# Redesigning a Minibinder Against a DUF4362 Domain-Containing Protein

The target is a DUF4362 domain-containing protein from Bacillales; the sequence shown may be only one domain of it. All structures and outcomes below were computed, not measured, so whether any of these designs really binds is unknown.

Target sequence: MKKGFLLILLAIFLSACNPVKDSDLVIEQEEIITNSEKFEAFIENLNNGKEDKIRIVRRTTEGDPIFDTLDYNGENITYTHDNSHDKYADSSKGTQSGTCENIDNEQSENERIYRLSGCSSEIGKYFELEVSD

Starting binder, 86 residues: QPPYPRKSRVRVAPIDPEDLAAARAIRALVNEFFRRNPDRPSPIVRPGSRRLPDGIEPYFLVIEENADALAASLRADGVEAEVEPR

Folding the sequences together gives this model.
């Protein structure tokens, strides 16, 4: 067996693009498990009128990533929901965006629940995030 | 301005993570539930999963008002489904 052929096959498998980046906030079971400090920083920046942008990732059972991007420009939040990598999404598959006025929150037992408000489109209903105390 | 409504997780018994046909079939049943029931409020579905030692547990985040009906529909189609508490 030629080592060059085997290395090429391994390189192909290893170089398969993973659209999830090291900077992304990764959610498991609706809890942020990676880069959670970036969400706290985003909320603080939002409250202080400072620009900030984060991208949050969930995976389907099939392992497909779904991305939620919150992009605060100092005035409004552009929310983008991107399920274009979800092979089994319904007819709404793709990237959808809307402008929202704020992220509101409420305390519930041992967690704080964040939701968008004042959105220009229904896409804002896709966003909810639970942050454990 | 009021926030969007709270969501609930409808979870399904774990499947083999390599059994993509099972995962796909469950997704189709969820999509079919909302297609058959176009008058349901906020037919938003956010799919997700939980990795377990013995498999992968699919779940579907839906607004609270739809969770029991979705879980019941999945059970009627032979899928072990339940609404997670809280």
């Amino acid at each position: 067996m030629k080592k060059g052929f085997l290395l090429i096959l391994l390189a192909i498998f290893l170089s398969a693009c993973n659209p999830v980046k090291d900077s992304d906030l990764v959610i498991e079971q609706e809890e942020i498990i990676t880069n959670s400090e970036k969400f706290e920083a985003f909320i603080e920046n939002l409250n202080n009128g400072k620009e900030d942008k984060i991208r949050i990732v969930r995976r389907t059972t099939e392992g497909d990533p779904i991305f939620d991007t919150l992009d605060y420009n100092g005035e409004n939040i552009t929310y983008t929901h991107d399920n274009s990598h979800d092979k089994y999404a319904d007819s709404s598959k793709g990237t959808q965006s809307g402008t929202c006025e704020n992220i509101d929150n409420e305390q519930s037992e041992n967690e704080r629940i964040y939701r968008l408000s004042g959105c220009s489109s229904e896409i804002g209903k896709y966003f909810e995030l639970e942050v454990s105390d | 301005q009021p926030p969007y409504p709270r969501k609930s997780r409808v979870r399904v018994a774990p499947i083999d993570p390599e059994d993509l046909a099972a995962a796909r079939a469950i997704r189709a049943l969820v999509n079919e539930f909302f297609r058959r029931n176009p008058d349901r409020p906020s037919p938003i579905v956010r799919p997700g999963s939980r990795r377990l030692p013995d498999g992968i547990e699919p779940y579907f985040l839906v607004i609270e008002e739809n969770a029991d009906a979705l879980a019941a529909s999945l059970r009627a189609d032979g899928v072990e489904a339940e609404v997670e508490p809280r």

In the starting model, the binder lay across the target with three regions. Its N-terminal segment, from P3 to R9, ran along target residues R115 to E128. Here Y4 packed on C119, G124 and K125, while K7 lay against E128. The first helix faced an acidic and aromatic patch: R27 formed salt bridges with target E62 and D86 and packed on Y88. The second and third strands covered target R58 to T61, with S49 beside R59 and T60, and Y59 reaching E30.

Each trial altered the parent, the best design so far. A substitution was carried forward only if the new design was predicted to be better.

## Trial 1: K7Q

K7Q replaced a charged side chain on the first strand with a neutral amide. The predicted effect was neutral, and the parent was kept. The side chain of K7 had hydrogen-bonded to the backbone of target K125, its own backbone had bonded to E128, and it had packed on E128. Q7 kept all of these contacts. Glutamine is also long and polar, which probably explains why so little changed, although the lysine's charge near E128 was gone.

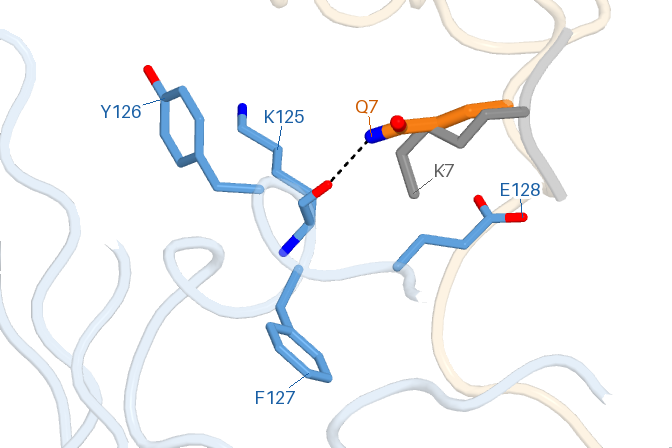
Close-up of K7Q, with the old side chain in gray, the new one in orange and target residues K125, Y126, F127 and E128 in blue. Each close-up shows one of several predicted models, with close polar atoms joined by dashes; the text counts only contacts that most of the models share.

## Trial 2: R27V/Y59H

This pair changed the first helix and the third strand. It was strongly disfavored by the calculation, and the parent stayed. R27 had formed salt bridges with target E62 and D86, bonded to the backbone of Y88 and packed on its ring. Y59 had hydrogen-bonded to E30. Neither new side chain was placed reliably in the model. Valine carries no charge to pair with the two acids, a likely part of the loss, but the trial could not separate the two substitutions.

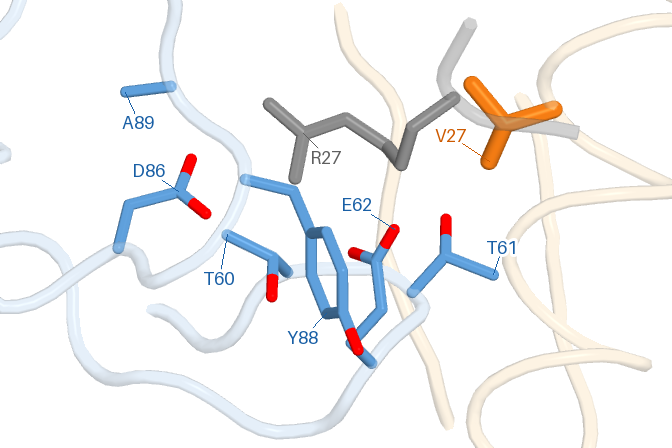
Close-up of R27V, with target residues T60, T61, E62, D86, Y88 and A89.

## Trial 3: P5I/I15F

Two loop positions received new hydrophobic side chains. The calculation saw no real difference, so the parent was retained. P5 had made only slight contact with target R115 and E128, whereas I5 packed on K125 and Y126. F15 stayed against T61, as I15 had. Nearby, Y4 lost its contact with C119 and its bond to the backbone of S121. The new packing may have been offset by those losses.

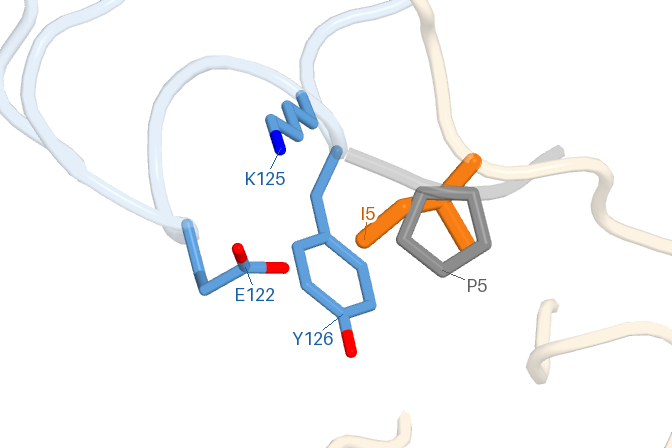
Close-up of P5I, with the old binder laid onto the new pose and target residues E122, K125 and Y126.

## Trial 4: Y4K

Y4K exchanged an aromatic side chain for a charged, flexible one. It was expected to reduce affinity, and the parent stayed. Y4 had packed on target C119, G124 and K125, and its side chain had bonded to the backbone of S121. K4 had no dependable position in the model. Lysine lacks the aromatic ring and brings positive charge near R115 and K125, a plausible reason for the decline.

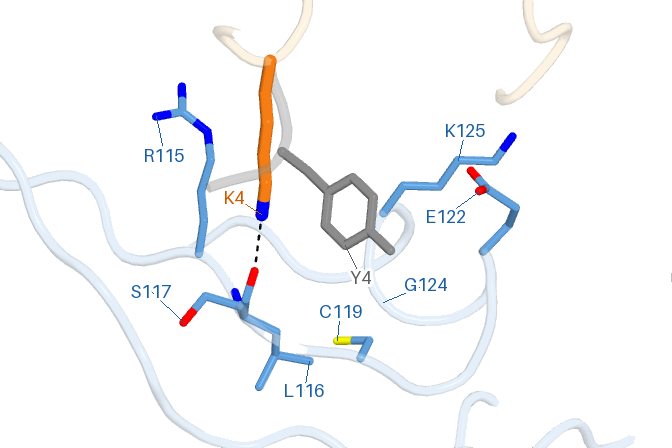
Close-up of Y4K, with target residues R115, L116, S117, C119, E122, G124 and K125.

## Trial 5: S49H

S49H placed a larger, ring-bearing side chain on the second strand. It was computed to be favorable and became the new parent. S49 had bonded to the backbones of target R59 and T60, paired with R59 through its own backbone, and packed on T61. For H49, only the packing on T61 was recorded. The contacts therefore do not explain the gain; histidine's larger surface is one possible contributor.

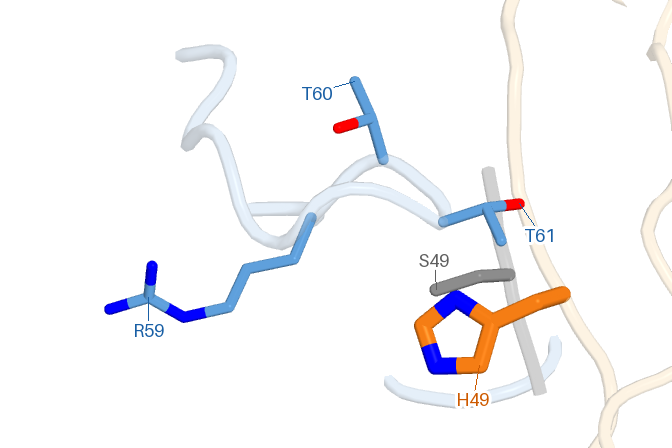
Close-up of S49H, with target residues R59, T60 and T61.

## Trial 6: K7N

K7N tested a shorter amide at position 7, now alongside H49. The predicted effect was negative, and the parent was unchanged. N7 kept the side-chain bond to the backbone of target K125 and the backbone bond to E128, but no longer packed on E128. Elsewhere R9 gained a salt bridge with E30, while R6 lost its own with E106. Asparagine's shorter reach may account for the missing packing.

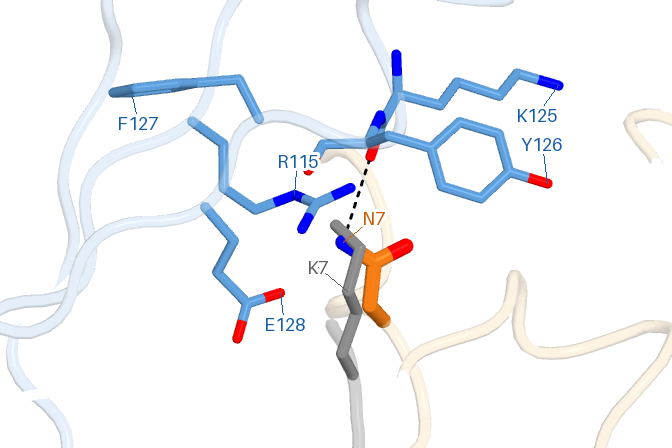
Close-up of K7N, with target residues R115, K125, Y126, F127 and E128.

## Trial 7: P41R

P41R put a long, charged side chain on a loop at the edge of the interface. It was computed to be neither favorable nor unfavorable, and the parent remained. P41 had no lasting contact with the target; R41 formed a bond to K125 through its backbone. K7 gained a salt bridge with E128, but I44 lost its packing on K125 and Y126. These gains and losses may roughly have cancelled.

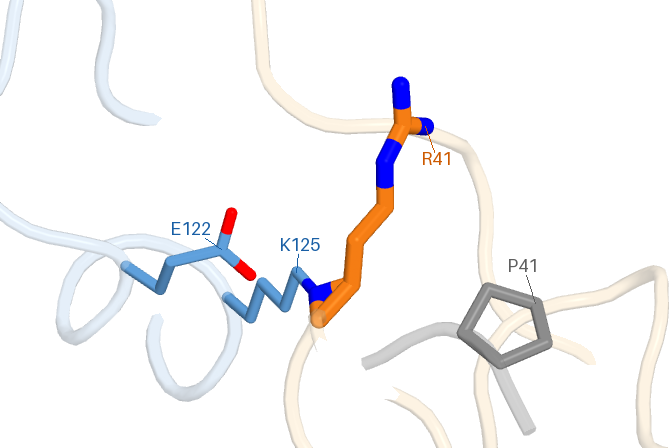
Close-up of P41R, with the old binder laid onto the new pose and target residues E122 and K125.

## Trial 8: K7Q/Y59F

This pair combined the amide at position 7 with the removal of a hydroxyl at position 59. It was disfavored by the calculation, leaving the parent in place. The side chain of Q7 now bonded to the backbone of target Y126 rather than K125. F59 packed on E30, where Y59 had hydrogen-bonded. Losing that bond may have contributed, but Y4 also lost backbone bonds to R115 and L116, and the pair cannot be separated here.

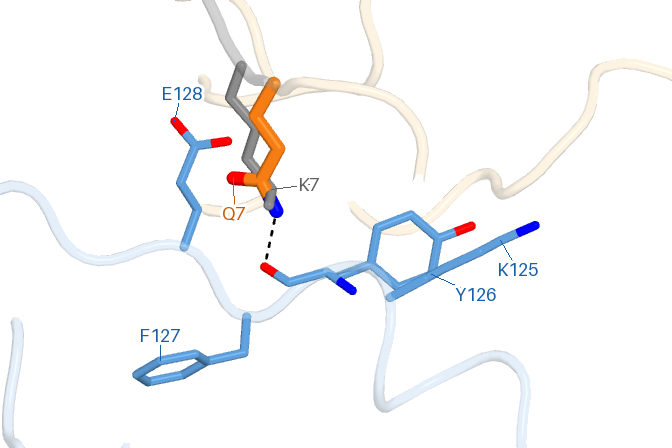
Close-up of K7Q, with target residues K125, Y126, F127 and E128.

## Trial 9: Y4R/P5F

Two neighboring residues of the N-terminal loop changed together. The predicted effect was strongly negative, and the parent was kept. Y4 had packed on target C119, E122, G124 and K125 and bonded to the backbone of S121; R4 held no lasting contact. F5 did pack on K125. Arginine's positive charge suits a site near R115 and K125 poorly, which may have outweighed the new packing, though the pair hides each share.

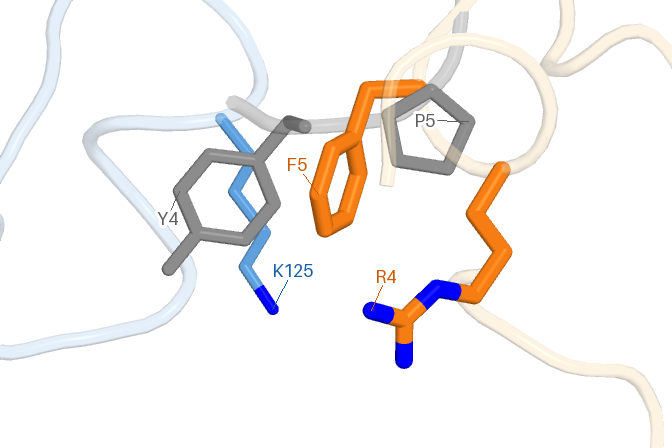
Close-up of Y4R/P5F, with the old binder laid onto the new pose and target residue K125.

## Trial 10: K7Q/R27P

Here the amide at position 7 was joined by a proline in the first helix. The pair was computed to be highly unfavorable, and the parent stayed. R27 had paired with target E62 and D86 and packed on Y88. Neither Q7 nor P27 was positioned with confidence. Proline has no charge for the acids and tends to disrupt helices, so R27P is a reasonable suspect, though not an isolated one.

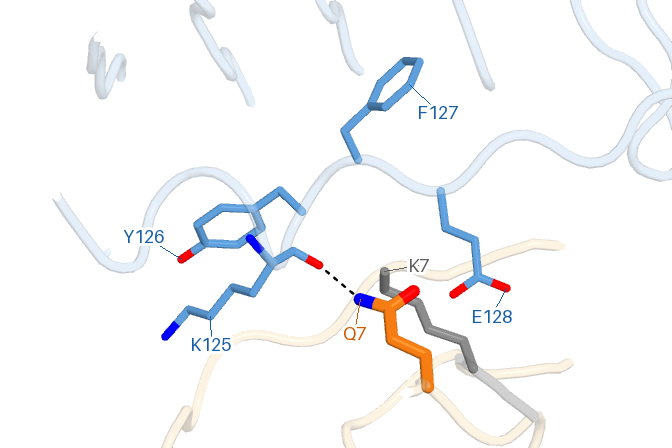
Close-up of K7Q, with target residues K125, Y126, F127 and E128.

## Trial 11: Y4L/S42A

This pair kept position 4 hydrophobic and trimmed a serine on a distant loop. It was expected to reduce affinity, so the parent did not change. Y4's broad contacts with target C119, E122, G124 and K125 shrank to packing on R115 for L4. S42 had only grazed E122, and A42 touched nothing steadily. Leucine has neither an aromatic ring nor a hydroxyl, a likely handicap at position 4.

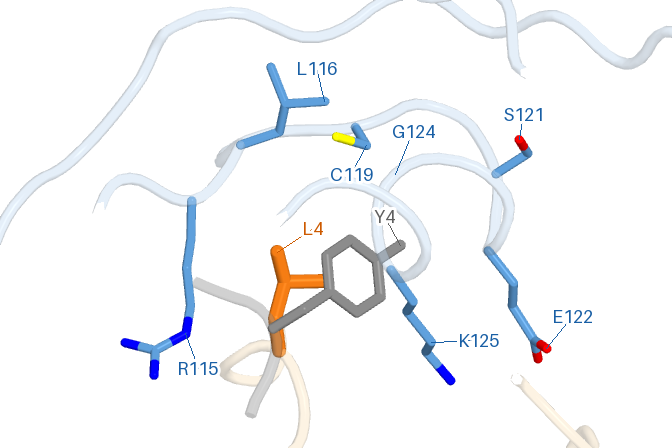
Close-up of Y4L, with target residues R115, L116, C119, S121, E122, G124 and K125.

## Trial 12: P5V/K7Q

A small hydrophobe at position 5 was paired with the amide at position 7. The pair was favored by the calculation and became the new parent. P5 had scarcely met the target; V5 paired with K125, backbone to backbone, and packed on K125 and Y126. The side chain of Q7 bonded to the backbone of Y126. R9 also gained a salt bridge with E30. V5's added packing may have helped, but neither substitution can claim the gain alone.

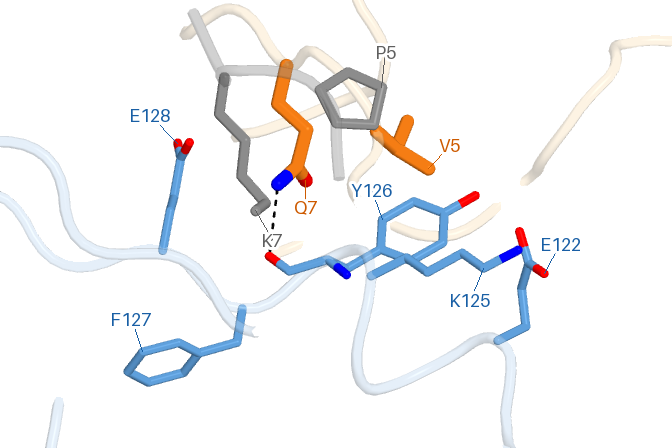
Close-up of P5V/K7Q, with target residues E122, K125, Y126, F127 and E128.

## Trial 13: A23H/R27P

Both substitutions fell on the first helix. The predicted effect was negative, and the parent was retained. H23 kept A23's packing on target T61 and E62 and added a hydrogen bond to T61. P27 still packed on Y88 but lost the salt bridges with E62 and D86. The missing charge is a plausible cause, one that the new bond from H23 did not offset.

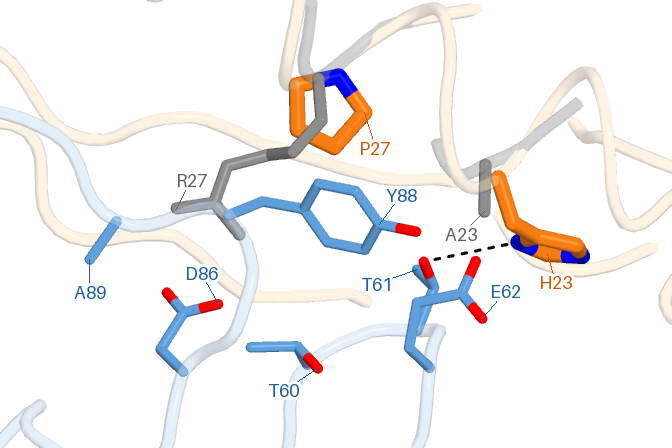
Close-up of A23H/R27P, with target residues T60, T61, E62, D86, Y88 and A89.

## Trial 14: R51H/I63F

This pair altered the second and third strands. It was computed to be far less favorable, and the parent stayed. R51 had bonded to target Q29 through its backbone, while H51 only packed on it. F63 packed on K125 as well as Y126, which I63 had already touched. Yet V5 lost its backbone pairing with K125 and its packing on Y126. The bulkier phenylalanine may have disturbed this area, but the pair leaves that unsettled.

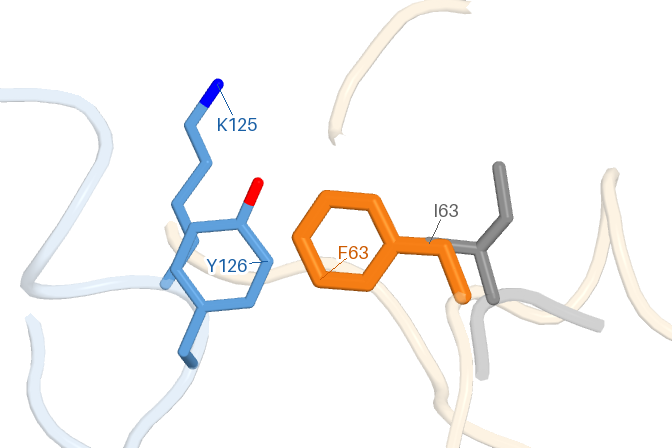
Close-up of I63F, with target residues K125 and Y126.

## Trial 15: Y59F

Y59F removed only a hydroxyl, this time with V5 and Q7 already present. It was expected to enhance affinity and became the new parent. In this parent, Y59 packed on target E30 without a recorded hydrogen bond, and F59 kept that packing. With no bond to lose, the less polar ring may have been easier to accommodate. P43 also gained a backbone bond to Q96 and packing on Y126.

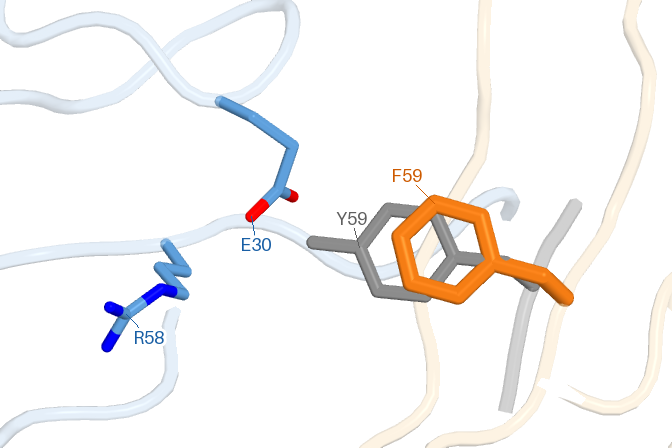
Close-up of Y59F, with target residues E30 and R58.

## Trial 16: P41R/L52R

Two arginines were introduced, one on the loop and one on the second strand. The predicted effect was positive, and the pair was carried forward. R41 only brushed target S91, and R52, like L52 before it, had no lasting contact. Q7 gained a bond to E128, while R46 lost its salt bridge with D68 and its bond to Y79. The direct contacts do not explain the improvement.

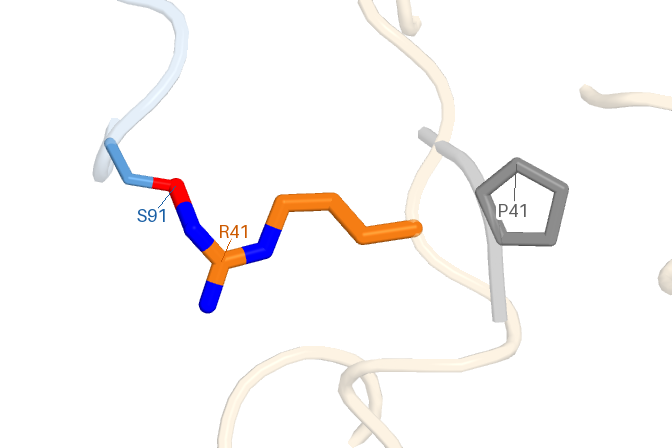
Close-up of P41R, with target residue S91.

## The final design

The last parent was the best design overall, and it was predicted to be far better than the start. It carries P5V, K7Q, P41R, S49H, L52R and Y59F.

Final binder sequence: QPPYVRQSRVRVAPIDPEDLAAARAIRALVNEFFRRNPDRRSPIVRPGHRRRPDGIEPFFLVIEENADALAASLRADGVEAEVEPR

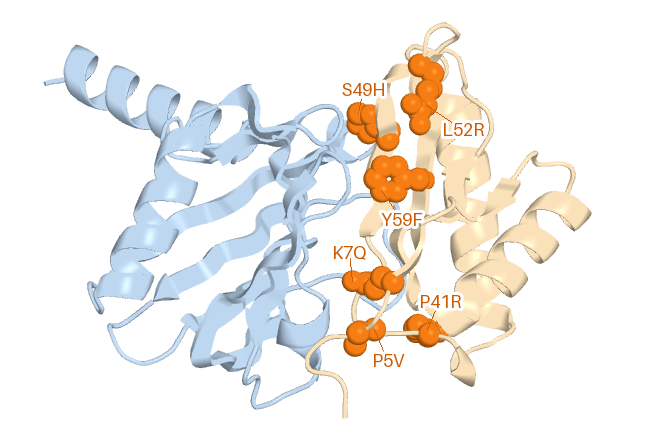
The whole final complex, with the target in pale blue, the binder in pale orange and the side chains that differ from the start as orange spheres.

## What this target wants from a binder

The predictions favor a positive charge at position 27, facing target E62 and D86 beside Y88. Every design that lost R27 fared worse, though always with a second substitution present. Valine and proline are best avoided there.

Position 4 favors tyrosine near R115 and K125. Lysine alone was unfavorable, and arginine and leucine also failed, each within a pair. Beside it, position 5 can use a modest hydrophobe against K125 and Y126: valine appeared in a successful pair, isoleucine in a neutral one and phenylalanine in a poor one.

Position 7 favors a long polar side chain. Glutamine was neutral alone and its results in pairs varied with its partner, while the shorter asparagine was unfavorable.

On the strands, histidine at position 49 was favored beside T60 and T61. Phenylalanine at position 59 was favored against E30 only in the later parent; earlier, paired with K7Q, it was not. I63 and R51 are safer left alone, since changing both together was costly. Arginines at 41 and 52 helped as a pair, but P41R alone, in an earlier parent, was neutral, so their benefit remains the least explained.